# Mutating a nanobody against a NifU domain protein

The target is the NIF system FeS cluster assembly NifU N-terminal domain-containing protein from the Nitrospinae/Tectomicrobia group.

Target sequence: MTPAFVDAHHYSETVLGHIAEPHNVGAIERPDAVGRGTNPSCGDEVTLYLRFEGERVAEAKMEILGCGAITASMSALTDMAGGKTAEELMAITPEQIAEHLGGLPRHKRHCAQLAQRVLRDALKDRA

Starting nanobody, numbered sequentially: EVQLVESGGGLVQAGDSLRLSCTASGRTSDVLNVAWFRQAPGKEREFVSVIFLVSGRTDYADSVRGRFSISADSAKNTVYLQMNSLKPEDTAVYYCAVTERYLVGLRPKESQVDHWGQGTQVTVSS

A model of the two together, with the target as the first chain:
């Protein structure tokens, strides 16, 4: 049987929800930190914006041109970032991002890795 | 790789209807959006309609809104464009277009299309 569009990856309901309605899309006008990343293999382009109040994230937003899995990973990451310090953000692992999504297929795990790299890039100037 | 085959084009009279089909094969698992574009003789290729496959949301160019309807049968990897109340101005080659990257709910630009079909001719005589 020919696989259906998106469902052939056997994404979790959580992943599909993030693909359908990504969270925190857009830029922050005066961000405290900006991270960027690309995946040359598939052409994904990702930007993360953070604004802090005191030492904790008050707002996280992102802009993406990328596949469903990187979209879901960044959508989840921006949810996870709220209320965290830079130290707590640096501790977020690709595995934790994938767990937040209810898992990722093995061939899409690199998307959680890219999301983590973008987050670490945003924090380089701050940490 | 994704291959796209359009069908359903033809010659019709103004006021008639046609239904175009676009069937995708190959590595279709990363397809997120399917769009129709068209190109009239001597003109640039222009956006007609898009369906966002995960959400089911659709969008249409103003010139076709209310007359054209896009739908998907994801189990068959097929997208349809129902074209009602056709006008001579709708005469064009219609192209199916696939994007495999998320567009944040925006209409795809030509530069963002990952795979194109061969096109199917629609001719509407007055």
């Amino acid at each position: 049987m020919t696989p259906a569009f998106v469902d052939a990856h056997h994404y979790s309901e959580t992943v599909l929800g993030h693909i359908a309605e990504p969270h925190n899309v857009g830029a922050i006008e005066r961000p405290d930190a900006v991270g960027r990343g690309t995946n040359p293999s598939c052409g994904d382009e990702v930007t993360l914006y953070l604004r802090f109040e005191g030492e904790r994230v008050a707002e996280a937003k992102m802009e993406i041109l990328g596949c469903g899995a990187i979209t879901a990973s960044m959508s989840a990451l921006t949810d996870m970032a709220g209320g965290k310090t830079a130290e707590e953000l640096m501790a977020i692992t690709p595995e934790q991002i994938a767990e937040h999504l209810g898992g990722l297929p093995r061939h899409k795990r690199h998307c959680a890795q890219l999301a983590q790299r973008v987050l670490r890039d945003a924090l380089k100037d701050r940490a | 790789e994704v291959q796209l085959v359009e069908s359903g084009g033809g010659l019709v009279q103004a006021g008639d209807s046609l239904r175009l089909s676009c069937t995708a094969s190959g590595r279709t698992s990363d397809v997120l959006n399917v769009a129709w574009f068209r190109q009239a003789p001597g003109k640039e290729r222009e956006f007609v309609s898009v369906i966002f496959l995960v959400s089911g949301r659709t969008d249409y160019a103003d010139s076709v809104r209310g007359r054209f309807s896009i739908s998907a049968d994801s189990a068959k990897n097929t997208v349809y464009l129902q074209m009602n109340s056709l006008k001579p101005e709708d005469t064009a080659v219609y192209y199916c277009a696939v994007t495999e990257r998320y567009l944040v709910g925006l209409r795809p630009k030509e530069s963002q299309v990952d795979h194109w079909g061969q096109g199917t001719q629609v001719t509407v005589s007055s």

All structures here are computer models, and the binding effects are predicted from them rather than measured.

## Step 1: V31I and V54Y

In CDR1, Val31 grazes target Phe5 and Val6; in CDR2, Val54 rests against target Ile19 and Ala20. This variant is predicted to improve binding over the starting design and becomes the baseline.

Ile31 has no steady partner, and Tyr54 only brushes target Pro3, Ile19 and Ala20. The pose shifts: binder Tyr102 trades target Pro22 for packing along Gly66 to Gly68, binder Ala24 leaves target Phe5, and binder Asp30 loses its salt bridge to target Lys108. The gain may come from this repositioning.

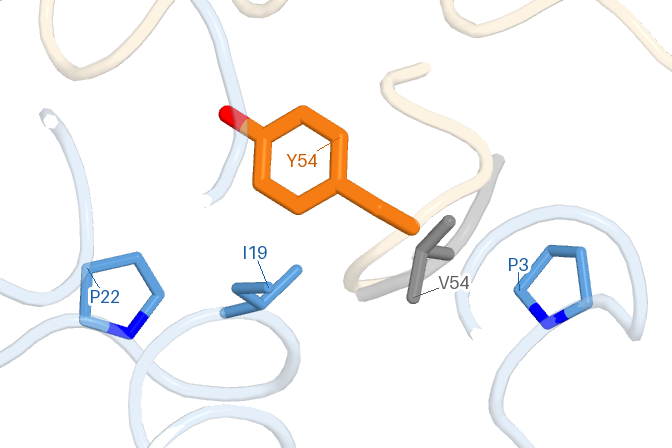
V54Y near target Pro3, Ile19 and Pro22 (blue), with the old binder overlaid on the new pose, the old side chain gray and the new one orange. The close-ups each come from a single predicted structure, whose polar contacts are dashed; the description keeps to bonds found in a majority of the models.

## Step 2: R101K and D114S

In CDR3, Arg101 hydrogen-bonds to the target backbone at Cys42 and Gly43 and leans on Leu65; binder Asp114 has no steady contact. Under these mutations, predicted affinity moves downward, so the baseline stays.

Lys101 exchanges the bond to target Gly43 for a salt bridge with target Asp44. That trade does not clearly explain the decline.

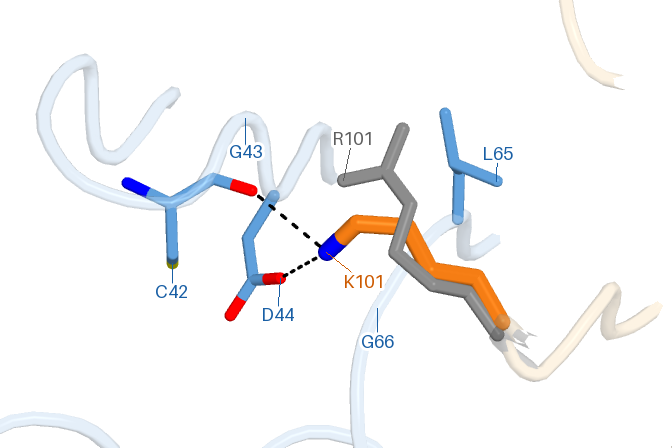
R101K beside target Cys42, Gly43, Asp44 and Leu65.

## Step 3: R101K and R107P

Arg101, which contacts target Cys42, Gly43 and Leu65, now changes alongside Arg107, a CDR3 residue without a steady partner. The computed verdict is beneficial, and both mutations are kept.

Lys101 again pairs with target Asp44 and also meets Gly66. The pose shifts, bringing binder Ser29 and Asp30 to target His9 and binder Ala24 back to target Phe5, while binder Tyr102 loses some packing. Since step 2 shares R101K, the accompanying mutation evidently matters; proline may favorably restrict the loop.

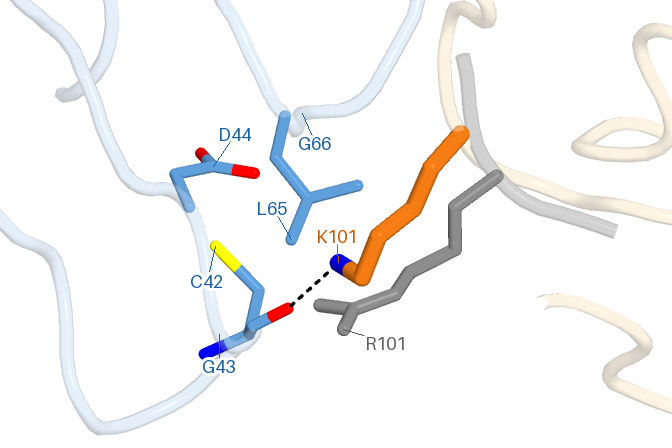
R101K beside target Cys42, Asp44, Leu65 and Gly66.

## Step 4: D30N and Y102V

Asp30 in CDR1 hydrogen-bonds to target His9 and pairs with Lys108. Tyr102 in CDR3 nestles against target Pro22, Val25 and Thr71, with a backbone hydrogen bond to Gly66. Versus the baseline, the variant is predicted to bind far worse and is dropped.

No reliable pose emerges. Losing the charge, the aromatic ring or both could be responsible.

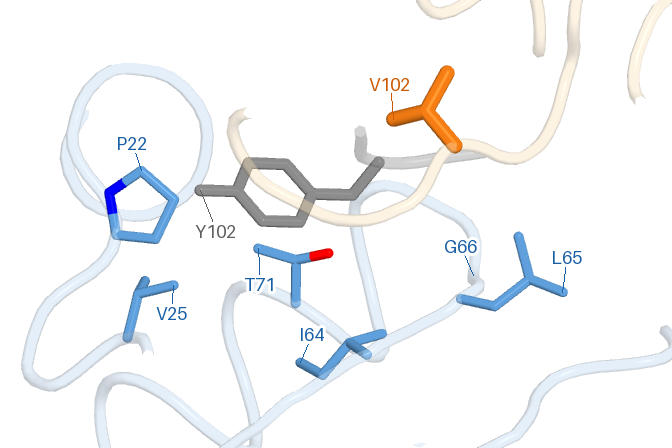
Y102V with target Pro22, Val25, Gly66 and Thr71.

## Step 5: D30Y and E100D

Asp30 engages target His9 and Lys108, while Glu100 in CDR3 skims target Gly66 and Cys67. With these mutations, the modelled complex weakens greatly, and neither is kept.

The binder's placement is uncertain. Tyrosine cannot supply aspartate's salt bridge, a plausible cost, though E100D may contribute.

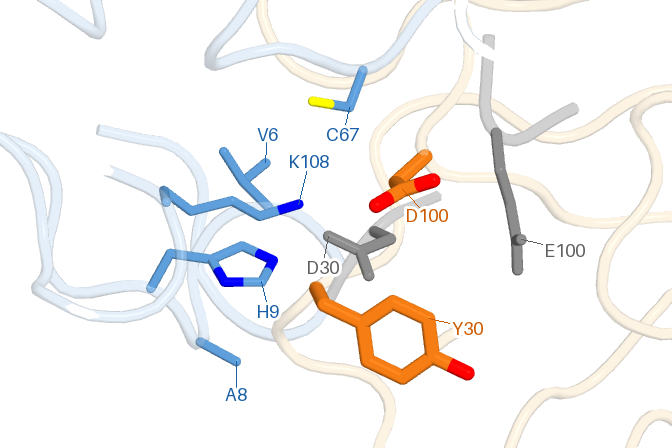
D30Y and E100D with target His9, Cys67 and Lys108.

## Step 6: D30E and L53W

Asp30, the partner of target His9 and Lys108, lengthens, and CDR2's Leu53, lying against target Ala4 and Phe5, grows bulkier. The target is predicted to associate far less readily with this variant, so the baseline stands.

Glu30 keeps both interactions, and Trp53 touches target Phe5 and bonds backbone to backbone with Ala4. However, binder Ala24 and Ile31 lose target Phe5, suggesting disturbed packing around that ring.

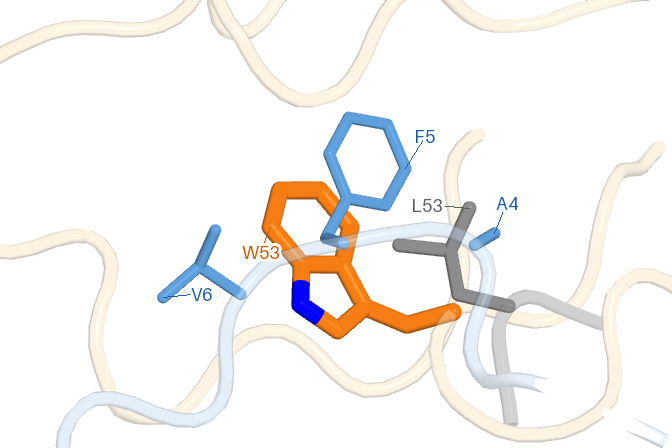
L53W beside target Ala4, Phe5 and Val6.

## Step 7: S29G, G105E and D114S

Ser29 in CDR1 sits against target Ala8 and His9; CDR3's Gly105 and Asp114 lack steady contacts. Together these mutations improve predicted binding, and all enter the baseline.

Gly29 hydrogen-bonds through its backbone to target His9, and binder Lys101 gains a bond to target Gly43. Glu105 and Ser114 find no steady partners. Glycine's flexibility may help CDR1 settle, although its effect is not isolated.

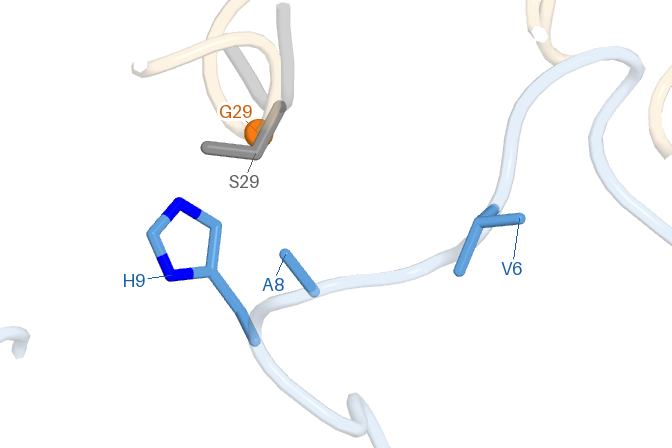
S29G near target Val6, Ala8 and His9.

## Step 8: L32E, L53K and V104I

Leu32 in CDR1 touches target Gly68, Leu53 holds target Ala4 and Phe5, and Val104 in CDR3 grazes target Ile64. Expected affinity falls sharply, and the variant is discarded.

The model cannot place it with confidence. Two charges replacing leucines probably suit these nonpolar contacts poorly.

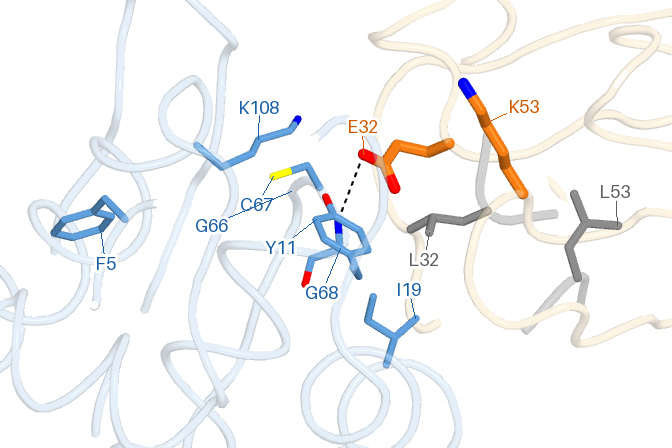
L32E and L53K with target Phe5, Ile19 and Gly68.

## Step 9: V34N and K101Y

Val34 in CDR1 presses on target Phe5. Lys101 bonds to target Cys42, Gly43 and Asp44 and lies along Leu65 and Gly66. The predicted verdict is strongly detrimental, leaving the baseline unchanged.

Asn34 loses target Phe5; Tyr101 keeps its packing but loses target Gly43 and Asp44. Either the missing hydrophobic contact or the missing polar bonds could explain this.

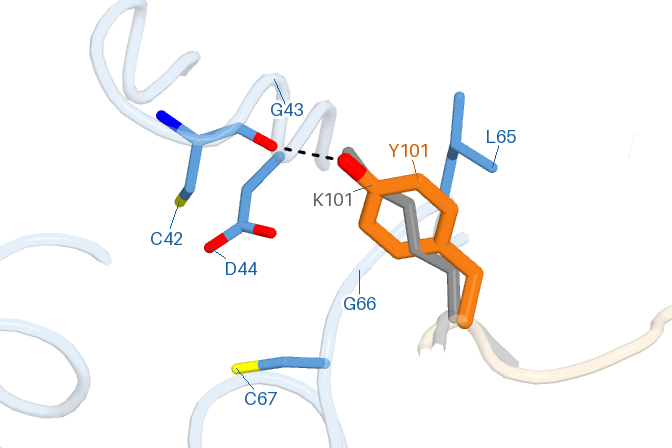
K101Y beside target Cys42, Gly43, Asp44 and Leu65.

## Step 10: F52N and K109R

Neither Phe52 in CDR2 nor Lys109 in CDR3 steadily touches the target. Versus the baseline, this variant is predicted to bind better, and both mutations carry forward.

The new residues also lack steady partners, so contacts do not explain the gain.

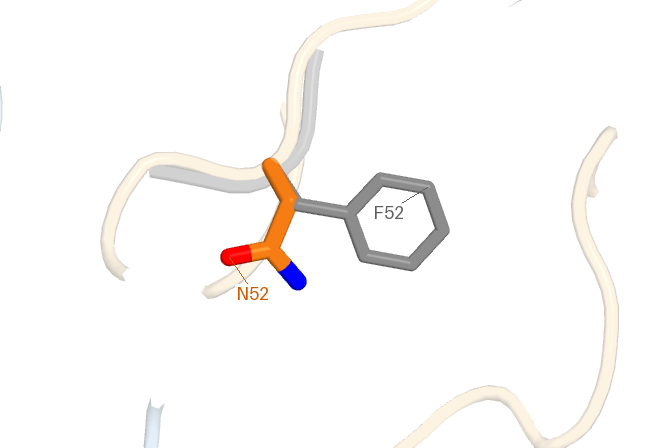
F52N, with no target residue close enough to draw.

## Step 11: Y54K and Y102F

Tyr54 now covers target Pro3, Leu16, Ile19 and Ala20; Tyr102 fits against target Pro22, Val25, Ile64 and Thr71. Owing to these mutations, the computed complex weakens greatly, and the baseline is retained.

There is no dependable pose. Lysine may suit the hydrophobic patch poorly, or the hydroxyl of binder Tyr102 may matter.

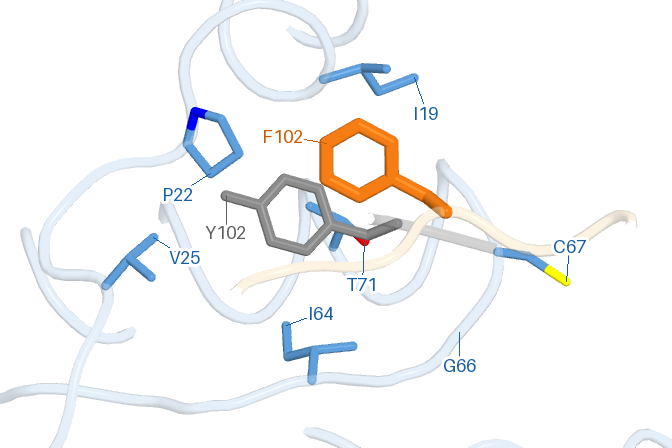
Y102F with target Pro22, Val25, Ile64 and Thr71.

## Step 12: D30K and L32T

Asp30 bonds to target His9 and Lys108, while Leu32 lightly touches target Ile19, Gly66 and Gly68. The variant is expected to associate far less readily than the baseline and is set aside.

Its pose is unresolved. Repulsion between binder Lys30 and target Lys108 is plausible, but cannot be separated from L32T.

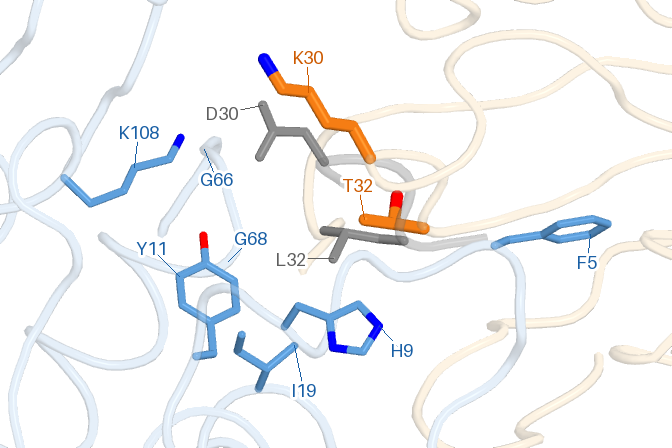
D30K and L32T with target His9, Ile19, Gly68 and Lys108.

## Step 13: S55Q and Y102E

Ser55 in CDR2 abuts target Ala20, and Tyr102 occupies the target patch around Pro22, Val25 and Ile64. These mutations greatly reduce predicted binding and are dropped.

No trustworthy placement results. Glutamate would probably be costly to bury on this largely nonpolar surface, and glutamine may crowd its site.

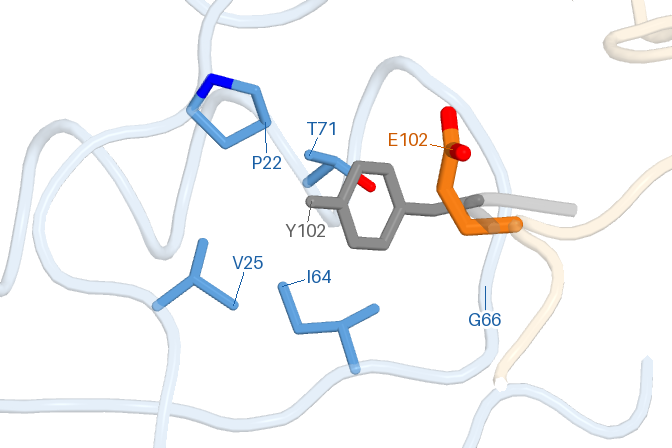
Y102E with target Pro22, Val25, Ile64 and Thr71.

## Step 14: L32R and S55K

Leu32 skims target Ile19, Gly66 and Gly68, and Ser55 meets target Ala20. Modelled affinity moves steeply downward, so the baseline holds.

The binding geometry is uncertain. Long, charged side chains may fit poorly against these uncharged residues.

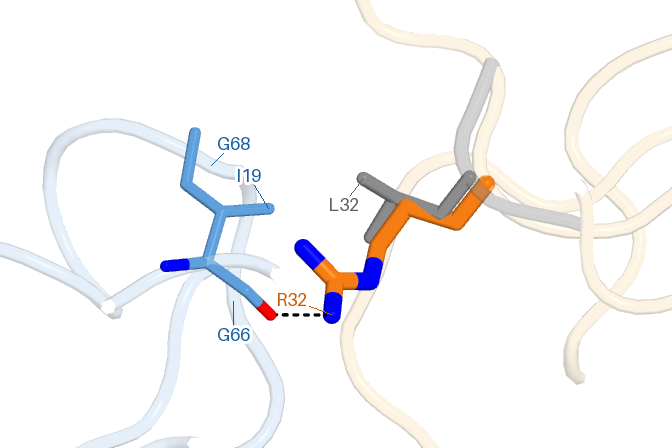
L32R with target Ile19, Gly66 and Gly68.

## Step 15: G29N and L53Y

Gly29 now just brushes target Ala8 and His9; Leu53 contacts target Ala4 and Phe5. The computed verdict is strongly detrimental, and neither mutation is kept.

Asn29 adds packing and hydrogen bonds at target His9, and Tyr53 preserves leucine's contacts, so the contacts leave the loss unexplained. More interactions need not mean better predicted binding.

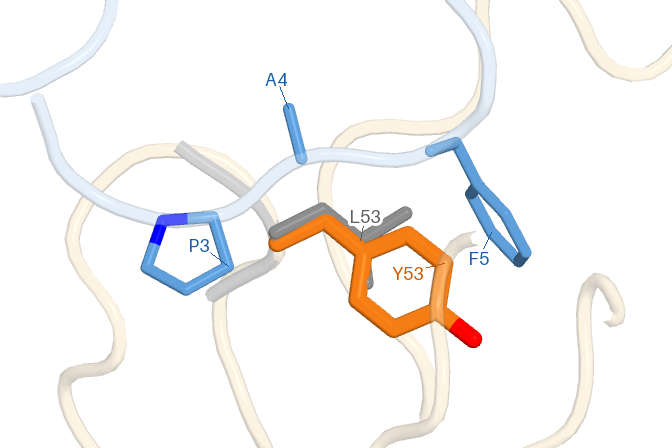
L53Y beside target Pro3, Ala4 and Phe5.

## The resulting design

The best design is the baseline from step 10, carrying S29G, V31I, F52N, V54Y, R101K, G105E, R107P, K109R and D114S. It is predicted to bind far better than the start, with a confidently modelled interface.

Final sequence: EVQLVESGGGLVQAGDSLRLSCTASGRTGDILNVAWFRQAPGKEREFVSVINLYSGRTDYADSVRGRFSISADSAKNTVYLQMNSLKPEDTAVYYCAVTEKYLVELPPRESQVSHWGQGTQVTVSS

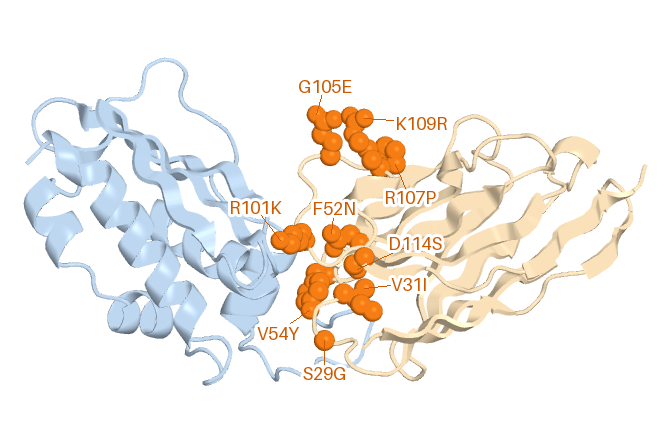
The final complex, with the target pale blue, the binder pale orange and mutated side chains as orange spheres.

## What this target wants

The predictions favor a mostly nonpolar cradle for target Phe5, formed by binder Ala24, Ile31, Val34, Leu53, Asn77 and Val79. They also favor tyrosines at binder position 54, over target Pro3, Leu16, Ile19 and Ala20, and at 102, against target Pro22, Val25, Ile64 and Thr71.

Complementary charges complete the interface: binder Asp30, Lys101 and Arg57 pair with target Lys108, Asp44 and Glu21, respectively. Backbone hydrogen bonds anchor target Ala4 and Gly66.

The predictions disfavor replacing binder Asp30 or Tyr102, even conservatively. On the binder they also argue against aromatics or lysine at 53, polar residues at 32 or 34, lysine at 54, long side chains at 55 and tyrosine at 101. Each warning is an inference, because these mutations always come in combination.